# Reshaping a nanobody against a bacterial GIY-YIG nuclease family protein

An arginine projected from a helix of the target, a bacterial GIY-YIG nuclease family protein, and met the starting nanobody's CDR3 loop with a salt bridge, a hydrogen bond and side-chain packing. Nearby, CDR1 lay along a target strand, while CDR2 covered a leucine-rich patch.

Target sequence: MPQHEYFVYIMASSTGTLYVGVTSNLEKRVVEHQQGLIEGFTKKYGCNKLIYFEQTSDVRSALEREKQIKNWRREKKQNLLKTLNPQWKDLSLEW

Starting nanobody: QVQLVESGGGLVQPGRSLRLSCAASGYSSPYWTAAWYRQAPGKQRELVASIIGPSVTNYADSVKGRFTISRDNGKNTVYLQMNSLKPEDTAVYYCNVNGDYYWGQGTQVTVSS

Backbone model:
């Protein structure tokens, strides 16, 4: 059985557009977003700042959590960030 | 089933210090997003301190300079160092991990002469 780490994360643009994702390799995925290597929403809206992440070892929990957070209204996502990262600091600058 | 267990609360005199710990019982992962909240009788639960990622921390204004949140990923434990305690810090303190996902049952801190 593979050893697992899974990350649910939130990327933001400079104008406040939010993207929720899940990955098994957070550092690589964030770099791909920042380099514009992933077509779609984050490239289109410039969502290249990592402002939130959490880790779990269970893939099903990670997928359920991503779905849960994606389904939150924007206000609820903003309330989480107001609590945990109110200045929207880029967490990727600290690896 | 993951349960967060807080410890280190108690009754202390004003000006003294306490260190709260929050550890998971059972299966656990490193906790990159953690917070301490508190709730005094008749009041809303309020954020005390949070840590996200390696070093991004936030504090309520009422505790800045007195309280410090920290994490030991080797022990999957989150701490709250509380210095210069005041009667206004009296509350049940709750550990929270992964945003709103995991909550402890709380530990009482009472600051009284």
């Amino acid at each position: 059985m593979p050893q697992h780490e899974y990350f649910v994360y939130i990327m933001a643009s400079s104008t406040g557009t939010l993207y929720v994702g899940v990955t098994s390799n957070l550092e690589k995925r964030v770099v791909e977003h920042q380099q514009g290597l992933i077509e779609g929403f984050t490239k289109k809206y410039g969502c290249n700042k990592l402002i939130y992440f959490e880790q779990t070892s269970d893939v099903r929990s990670a997928l359920e959590r991503e779905k849960q957070i994606k389904n939150w209204r924007r206000e609820k996502k903003q309330n989480l960030l107001k609590t945990l990262n109110p200045q929207w600091k880029d967490l990727s600058l600290e690896w | 089933q993951v349960q967060l267990v807080e410890s280190g609360g108690g009754l202390v005199q004003p000006g003294r210090s306490l260190r709260l710990s929050c550890a998971a019982s059972g299966y656990s992962s490193p906790y990159w997003t953690a917070a301490w909240y508190r709730q005094a009788p008749g009041k809303q639960r309020e954020l005390v301190a949070s840590i996200i990622g390696p070093s991004v921390t936030n504090y309520a204004d009422s505790v800045k300079g007195r309280f410090t949140i920290s994490r030991d990923n080797g022990k999957n434990t989150v701490y709250l160092q509380m210095n210069s305690l005041k009667p206004e810090d009296t509350a049940v303190y709750y550990c929270n991990v992964n945003g709103d996902y995991y909550w402890g049952q709380g530990t009482q801190v009472t600051v009284s002469s």

All structures and effects described here were predicted by models, and none was tested in an experiment. Residues are numbered sequentially along each chain, not by an antibody scheme. Each trial was compared with the working design, the best so far, and only favored changes were carried forward.

## Trial 1: glycine in place of Pro54

Glycine replaced Pro54 in CDR2, which had rested against target Glu94. Predicted binding improved, and the change was kept. The new backbone hydrogen-bonded to Glu94, plausibly because glycine offers both flexibility and the amide hydrogen that proline lacks.

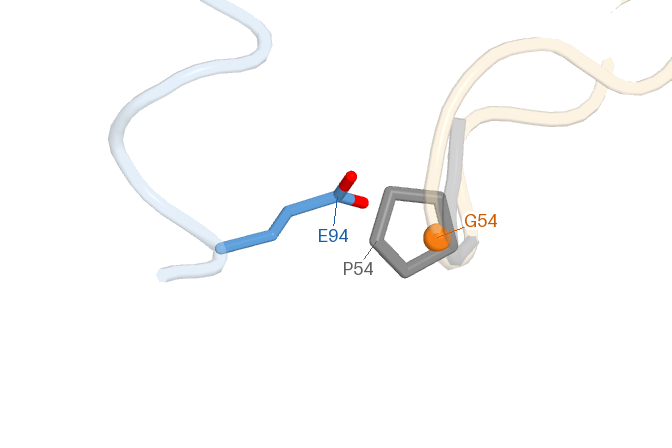
Glycine (orange) in place of Pro54 (gray), beside target Glu94 (blue). Throughout, dashed lines are the polar contacts of just the one model drawn; the discussion ignores those that don't recur across predictions.

## Trial 2: tyrosine, aspartate and phenylalanine in place of Gly53, Asn58 and Tyr101

In CDR2, Gly53 had grazed target Phe53 and Glu94, while Asn58 touched target Pro86 and hydrogen-bonded to the Leu84 backbone. In CDR3, Tyr101 had leaned on target Arg65. The calculation strongly disfavored the combination. No reliable binding arrangement emerged, and the trial could not single out a cause.

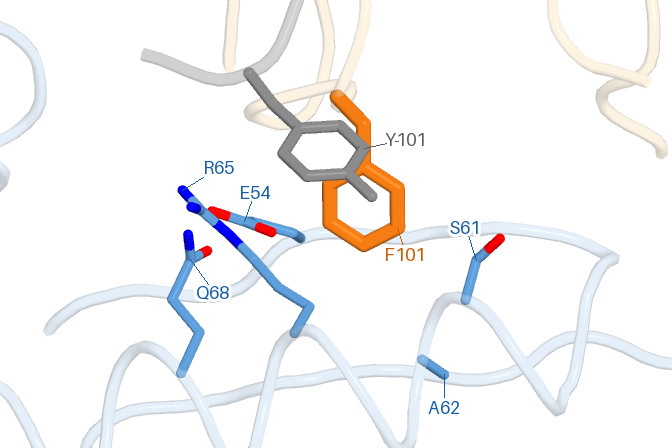
Phenylalanine in place of Tyr101, near target Glu54, Arg65 and Gln68.

## Trial 3: phenylalanine in place of Thr33

Thr33 in CDR1 had sat against target Tyr52 and Leu84 and hydrogen-bonded to the Phe53 backbone. With phenylalanine there, the modelled interaction became much weaker. The nanobody could not be placed with confidence, perhaps because the ring was too large for this space.

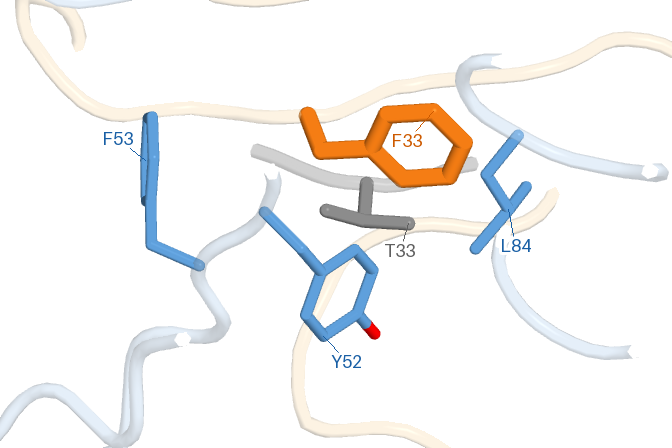
Phenylalanine in place of Thr33, with target Tyr52, Phe53 and Leu84.

## Trial 4: lysine in place of Gly53

A long, charged side chain went into CDR2 where Gly53 had only brushed target Phe53 and Glu94. Predicted binding fell sharply, leaving no dependable pose. Lysine might have paired with the glutamate, but the loop probably could not accommodate it.

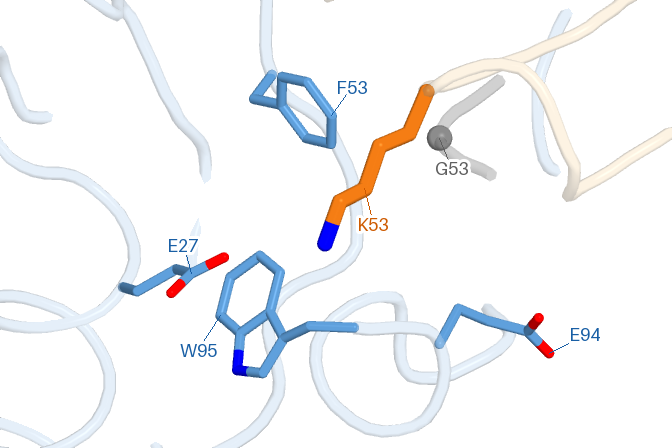
Lysine in place of Gly53, near target Phe53, Glu94 and Trp95.

## Trial 5: leucine in place of Ile52

Ile52 in CDR2 had contacted target Tyr52, Leu84 and Leu91. Its isomer leucine was favored by the calculation and joined the working design. It still touched both target leucines, though not Tyr52. Binder Ser50 moved its hydrogen bond from the backbone of target Thr83 to that of Leu84, and the backbone of binder Asn98 bonded to target Tyr52. The different branching may have let neighboring residues settle better.

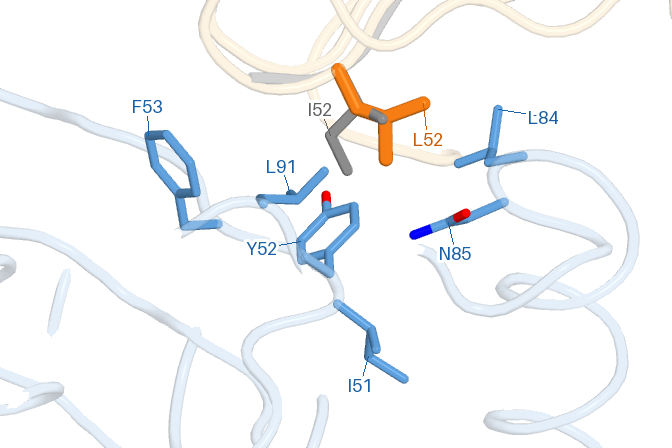
Leucine in place of Ile52, among target Tyr52, Leu84 and Leu91.

## Trial 6: glutamate in place of Ser50

Ser50 in CDR2 had nestled against target Leu84 and hydrogen-bonded to its backbone. Glutamate greatly reduced predicted binding, and the complex became uncertain. A larger, charged group probably fitted poorly so close to the target's backbone and a hydrophobic side chain.

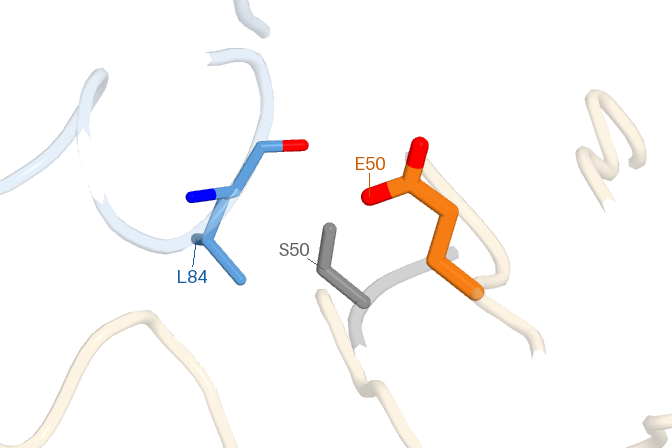
Glutamate in place of Ser50, beside target Leu84.

## Trial 7: phenylalanine in place of Tyr101

This change removed only the hydroxyl from the CDR3 ring lying against target Arg65. The modelled interaction got far weaker. The ring still met Arg65, but binder Gly54 and Ser55 lost their backbone hydrogen bonds to target Glu94. The local contacts did not explain so large an effect.

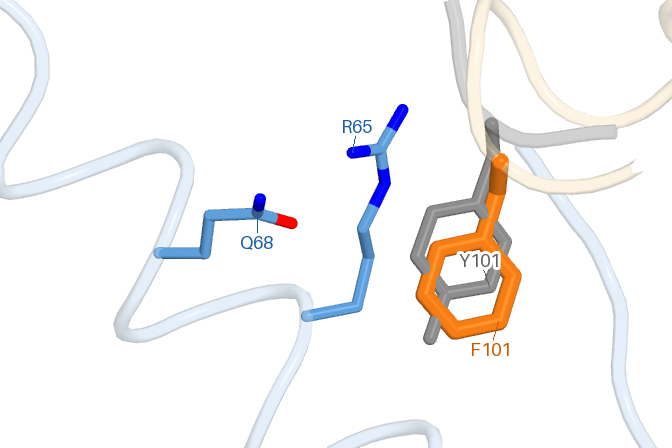
Phenylalanine in place of Tyr101, with target Arg65 and Gln68.

## Trial 8: lysine in place of Gly99

The backbone of Gly99 in CDR3 had hydrogen-bonded to target Tyr52. Lysine was heavily disfavored and gave no trustworthy pose. The loop may have depended on glycine's small size or its unusual range of backbone angles.

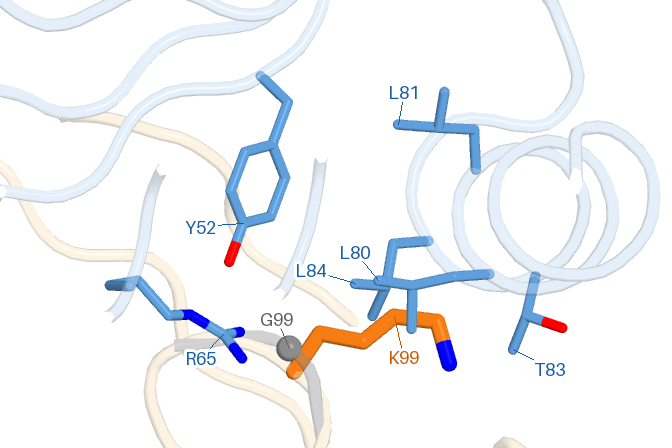
Lysine in place of Gly99, overlaid on the earlier pose near target Tyr52, Leu80 and Leu84.

## Trial 9: arginine in place of Asn98

Asn98 in CDR3 had touched target Glu54 and used its backbone to bond with target Tyr52 and Arg65. With arginine, predicted binding was reduced. The new residue formed a salt bridge with Glu54 and hydrogen-bonded to target Ser61, but sat near the positive Arg65 and lacked the earlier backbone bonds. Those costs apparently outweighed the gains.

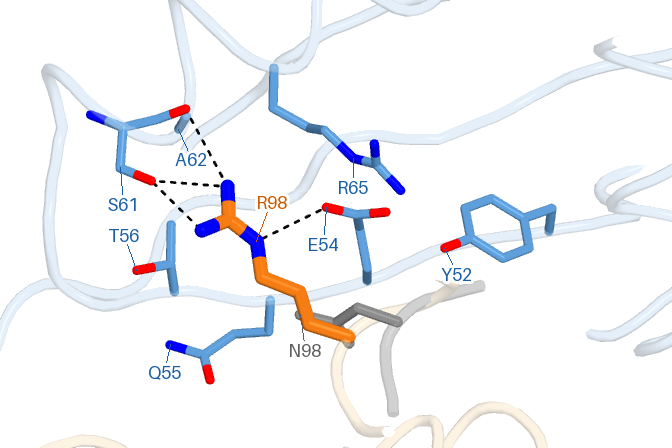
Arginine in place of Asn98, among target Glu54, Ser61 and Arg65.

## Trial 10: valine in place of Asn58, phenylalanines in place of Gly99 and Asp100

Binder Asn58 had contacted target Leu84 and Pro86, and binder Gly99 had bonded to target Tyr52. Asp100 in CDR3 had paired with target Arg65 and touched Trp72. Together, the hydrophobic replacements weakened the modelled interaction greatly.

The pose shifted, with the valine against target Leu84 and Pro86, binder Phe99 against target Leu80 and Leu84, and binder Phe100 against target Arg65. This packing seemingly could not make up for the lost hydrogen bonds and salt bridge.

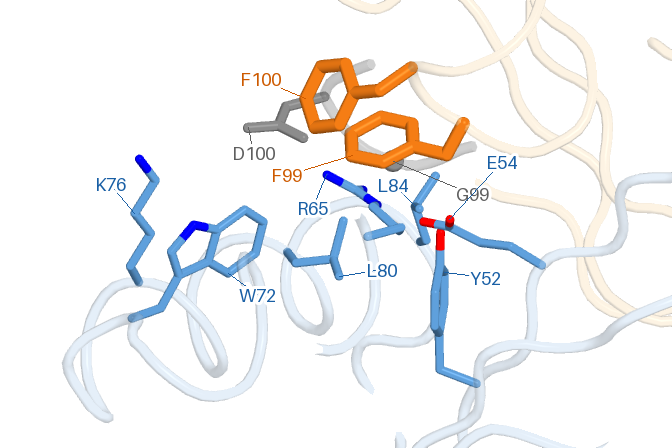
Phenylalanines in place of Gly99 and Asp100, near target Arg65, Trp72 and Leu80.

## Trial 11: isoleucine in place of Ser50

A hydrophobic residue replaced the CDR2 serine bonded to the backbone of target Leu84. The calculation disfavored it by a wide margin and found no convincing pose. Since glutamate had fared similarly, serine's small size and hydroxyl probably mattered more than charge or hydrophobicity.

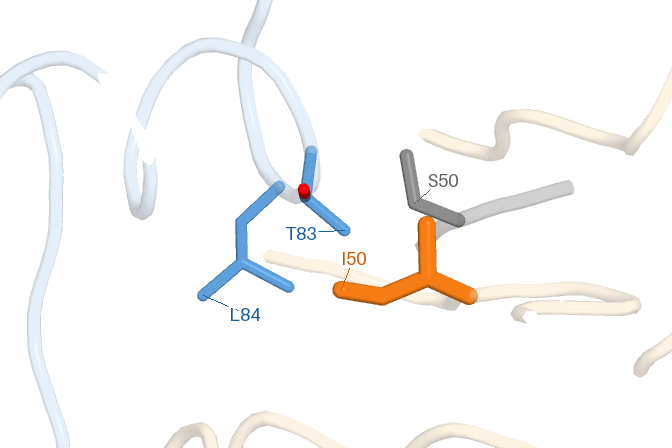
Isoleucine in place of Ser50, beside target Thr83 and Leu84.

## Trial 12: alanine in place of Gly53

Alanine added just a methyl group where binder Gly53 had skimmed target Phe53, Leu91 and Glu94. Predicted binding dropped steeply. The alanine pressed against Phe53 and Leu91, but hydrogen bonds disappeared elsewhere, including that between binder Gly54 and target Glu94. Taken with the lysine result, this suggested a turn that needed glycine.

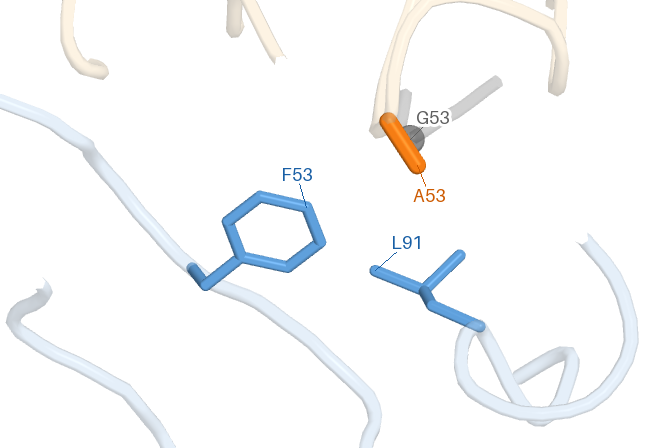
Alanine in place of Gly53, with target Phe53 and Leu91.

## Trial 13: asparagine, alanine and arginine in place of Tyr27, Ser28 and Gly99

In CDR1, Tyr27 had bonded to the backbone of target Gln55, and Ser28 had lightly touched target Ser57. Binder Gly99 had bonded to target Tyr52. The set was strongly disfavored, with no reliable placement. Losing Gly99 again was a plausible cause, though the CDR1 changes could have contributed.

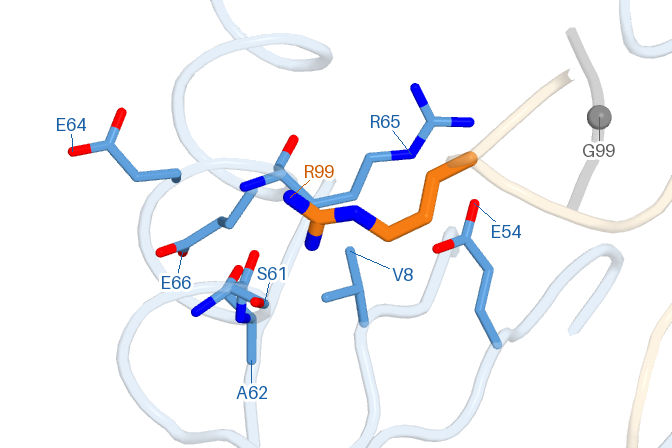
Arginine in place of Gly99, overlaid on the earlier pose near target Glu54, Ser61 and Arg65.

## Trial 14: lysine, alanine and arginine in place of Pro30, Thr33 and Tyr101

In CDR1, Pro30 had touched target Gln55, while Thr33 met target Tyr52 and the Phe53 backbone. Binder Tyr101 had rested on target Arg65. The modelled interaction got stronger, and all three changes were kept.

The lysine still touched Gln55, and the alanine gave up threonine's hydrogen bond but fitted against target Tyr52 and Leu84. Binder Arg101 stayed against Arg65 despite their like charges, adding a salt bridge to target Glu54 and a hydrogen bond to Ser61. These bonds may have helped, but no change was tested alone.

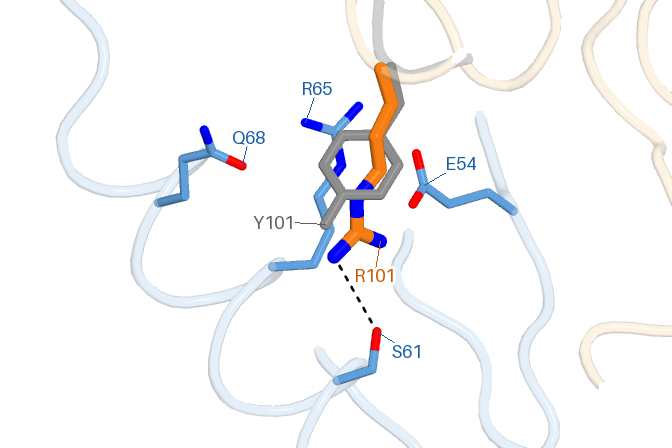
Arginine in place of Tyr101, with target Glu54, Ser61 and Arg65.

## Trial 15: isoleucine in place of Tyr31

Tyr31 in CDR1 had made no lasting contact with the target. Isoleucine improved predicted binding and was carried forward. It made no steady contact either, but binder Tyr27 regained its bond to the backbone of target Gln55, and binder Ser28 bonded to target Ser57. The benefit was probably indirect, through loop shape.

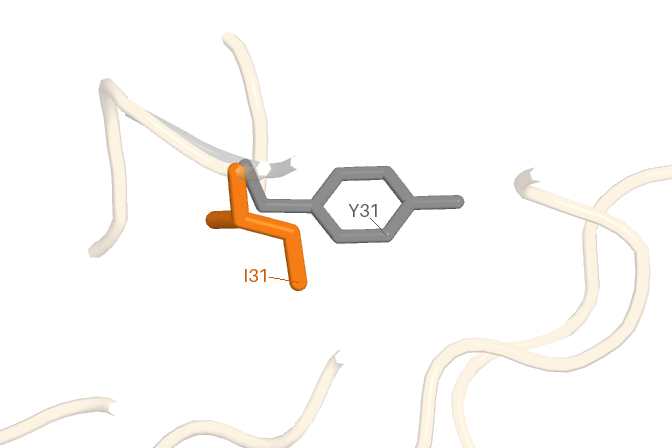
Isoleucine in place of Tyr31, with no target residue close enough to draw.

## Trial 16: aspartate in place of Trp32

Trp32 in CDR1 had lain against target Phe53 and hydrogen-bonded to Gln55. The modelled interaction weakened with aspartate. It touched target Phe53, Glu54 and Gln55 and hydrogen-bonded to the last, but a small acid was probably a poor substitute for a broad ring beside phenylalanine.

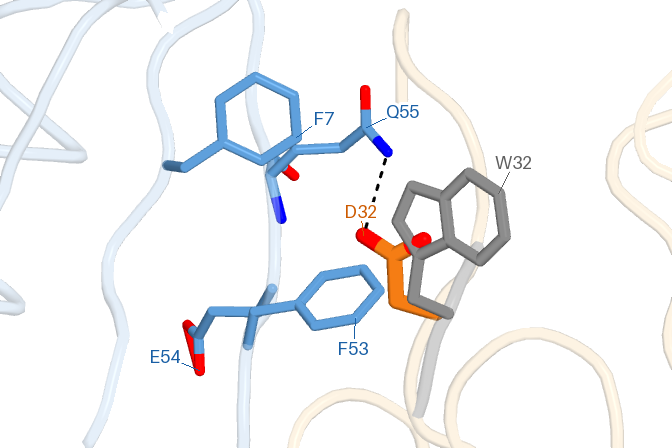
Aspartate in place of Trp32, near target Phe53, Glu54 and Gln55.

## Trial 17: threonine, lysine and tyrosine in place of Trp32, Asn98 and Arg101

Binder Trp32 had engaged target Phe53 and Gln55. In CDR3, Asn98 and Arg101 had both met target Glu54 and Arg65, with Arg101 also reaching target Ser61. Predicted binding was greatly reduced.

The threonine still touched Phe53 and the lysine preserved asparagine's contacts, but the tyrosine met only Arg65. Binder Asp100 also lost hold of target Trp72 and Lys76. Lost salt bridges and a smaller side chain at binder position 32 may each have contributed.

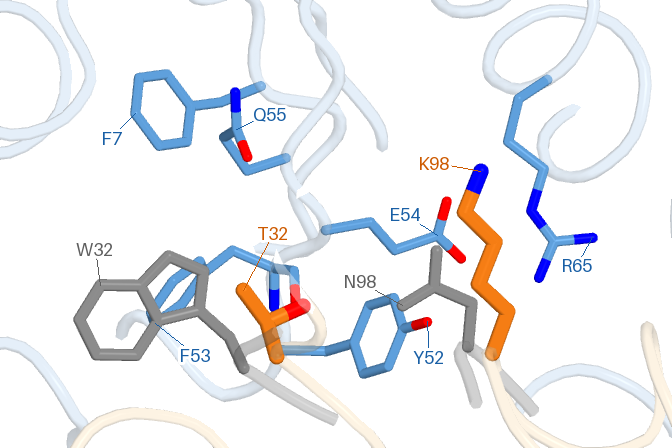
Lysine in place of Asn98 and threonine in place of Trp32, near target Phe53, Glu54 and Arg65.

## What the predictions favored

The best design came from trial 15 and was strongly favored over the start. It carried Lys30, Ile31, Ala33, Leu52, Gly54 and Arg101.

Final nanobody: QVQLVESGGGLVQPGRSLRLSCAASGYSSKIWAAAWYRQAPGKQRELVASILGGSVTNYADSVKGRFTISRDNGKNTVYLQMNSLKPEDTAVYYCNVNGDRYWGQGTQVTVSS

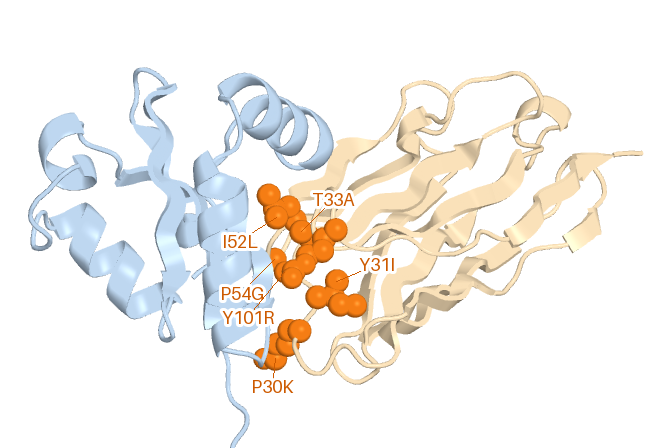
The whole final complex, with the target pale blue, the binder pale orange and the changed side chains as orange spheres.

Along the target's strand, the predictions favored a large aromatic residue, binder Trp32, against target Phe53, and a small one at binder position 33 beside target Tyr52. Over target Leu84 and Leu91, they favored the hydrophobic binder Leu52, with the polar Ser50 and Asn58 of CDR2 bonding to the target's backbone. Glycines at binder positions 53 and 54 suited the approach to target Glu94.

Around target Arg65, they favored a polar CDR3: Asn98 for backbone bonding, a glycine at 99, Asp100 to pair with target Arg65 and Lys76, and Arg101 to reach target Glu54.

The calculations argued against side chains at binder positions 53 and 99, added bulk at 33 and 50, a small residue at 32, arginine at 98 and phenylalanine at 101. They also disfavored trading polar bonds for hydrophobic bulk, so a new contact was best judged alongside what it displaced.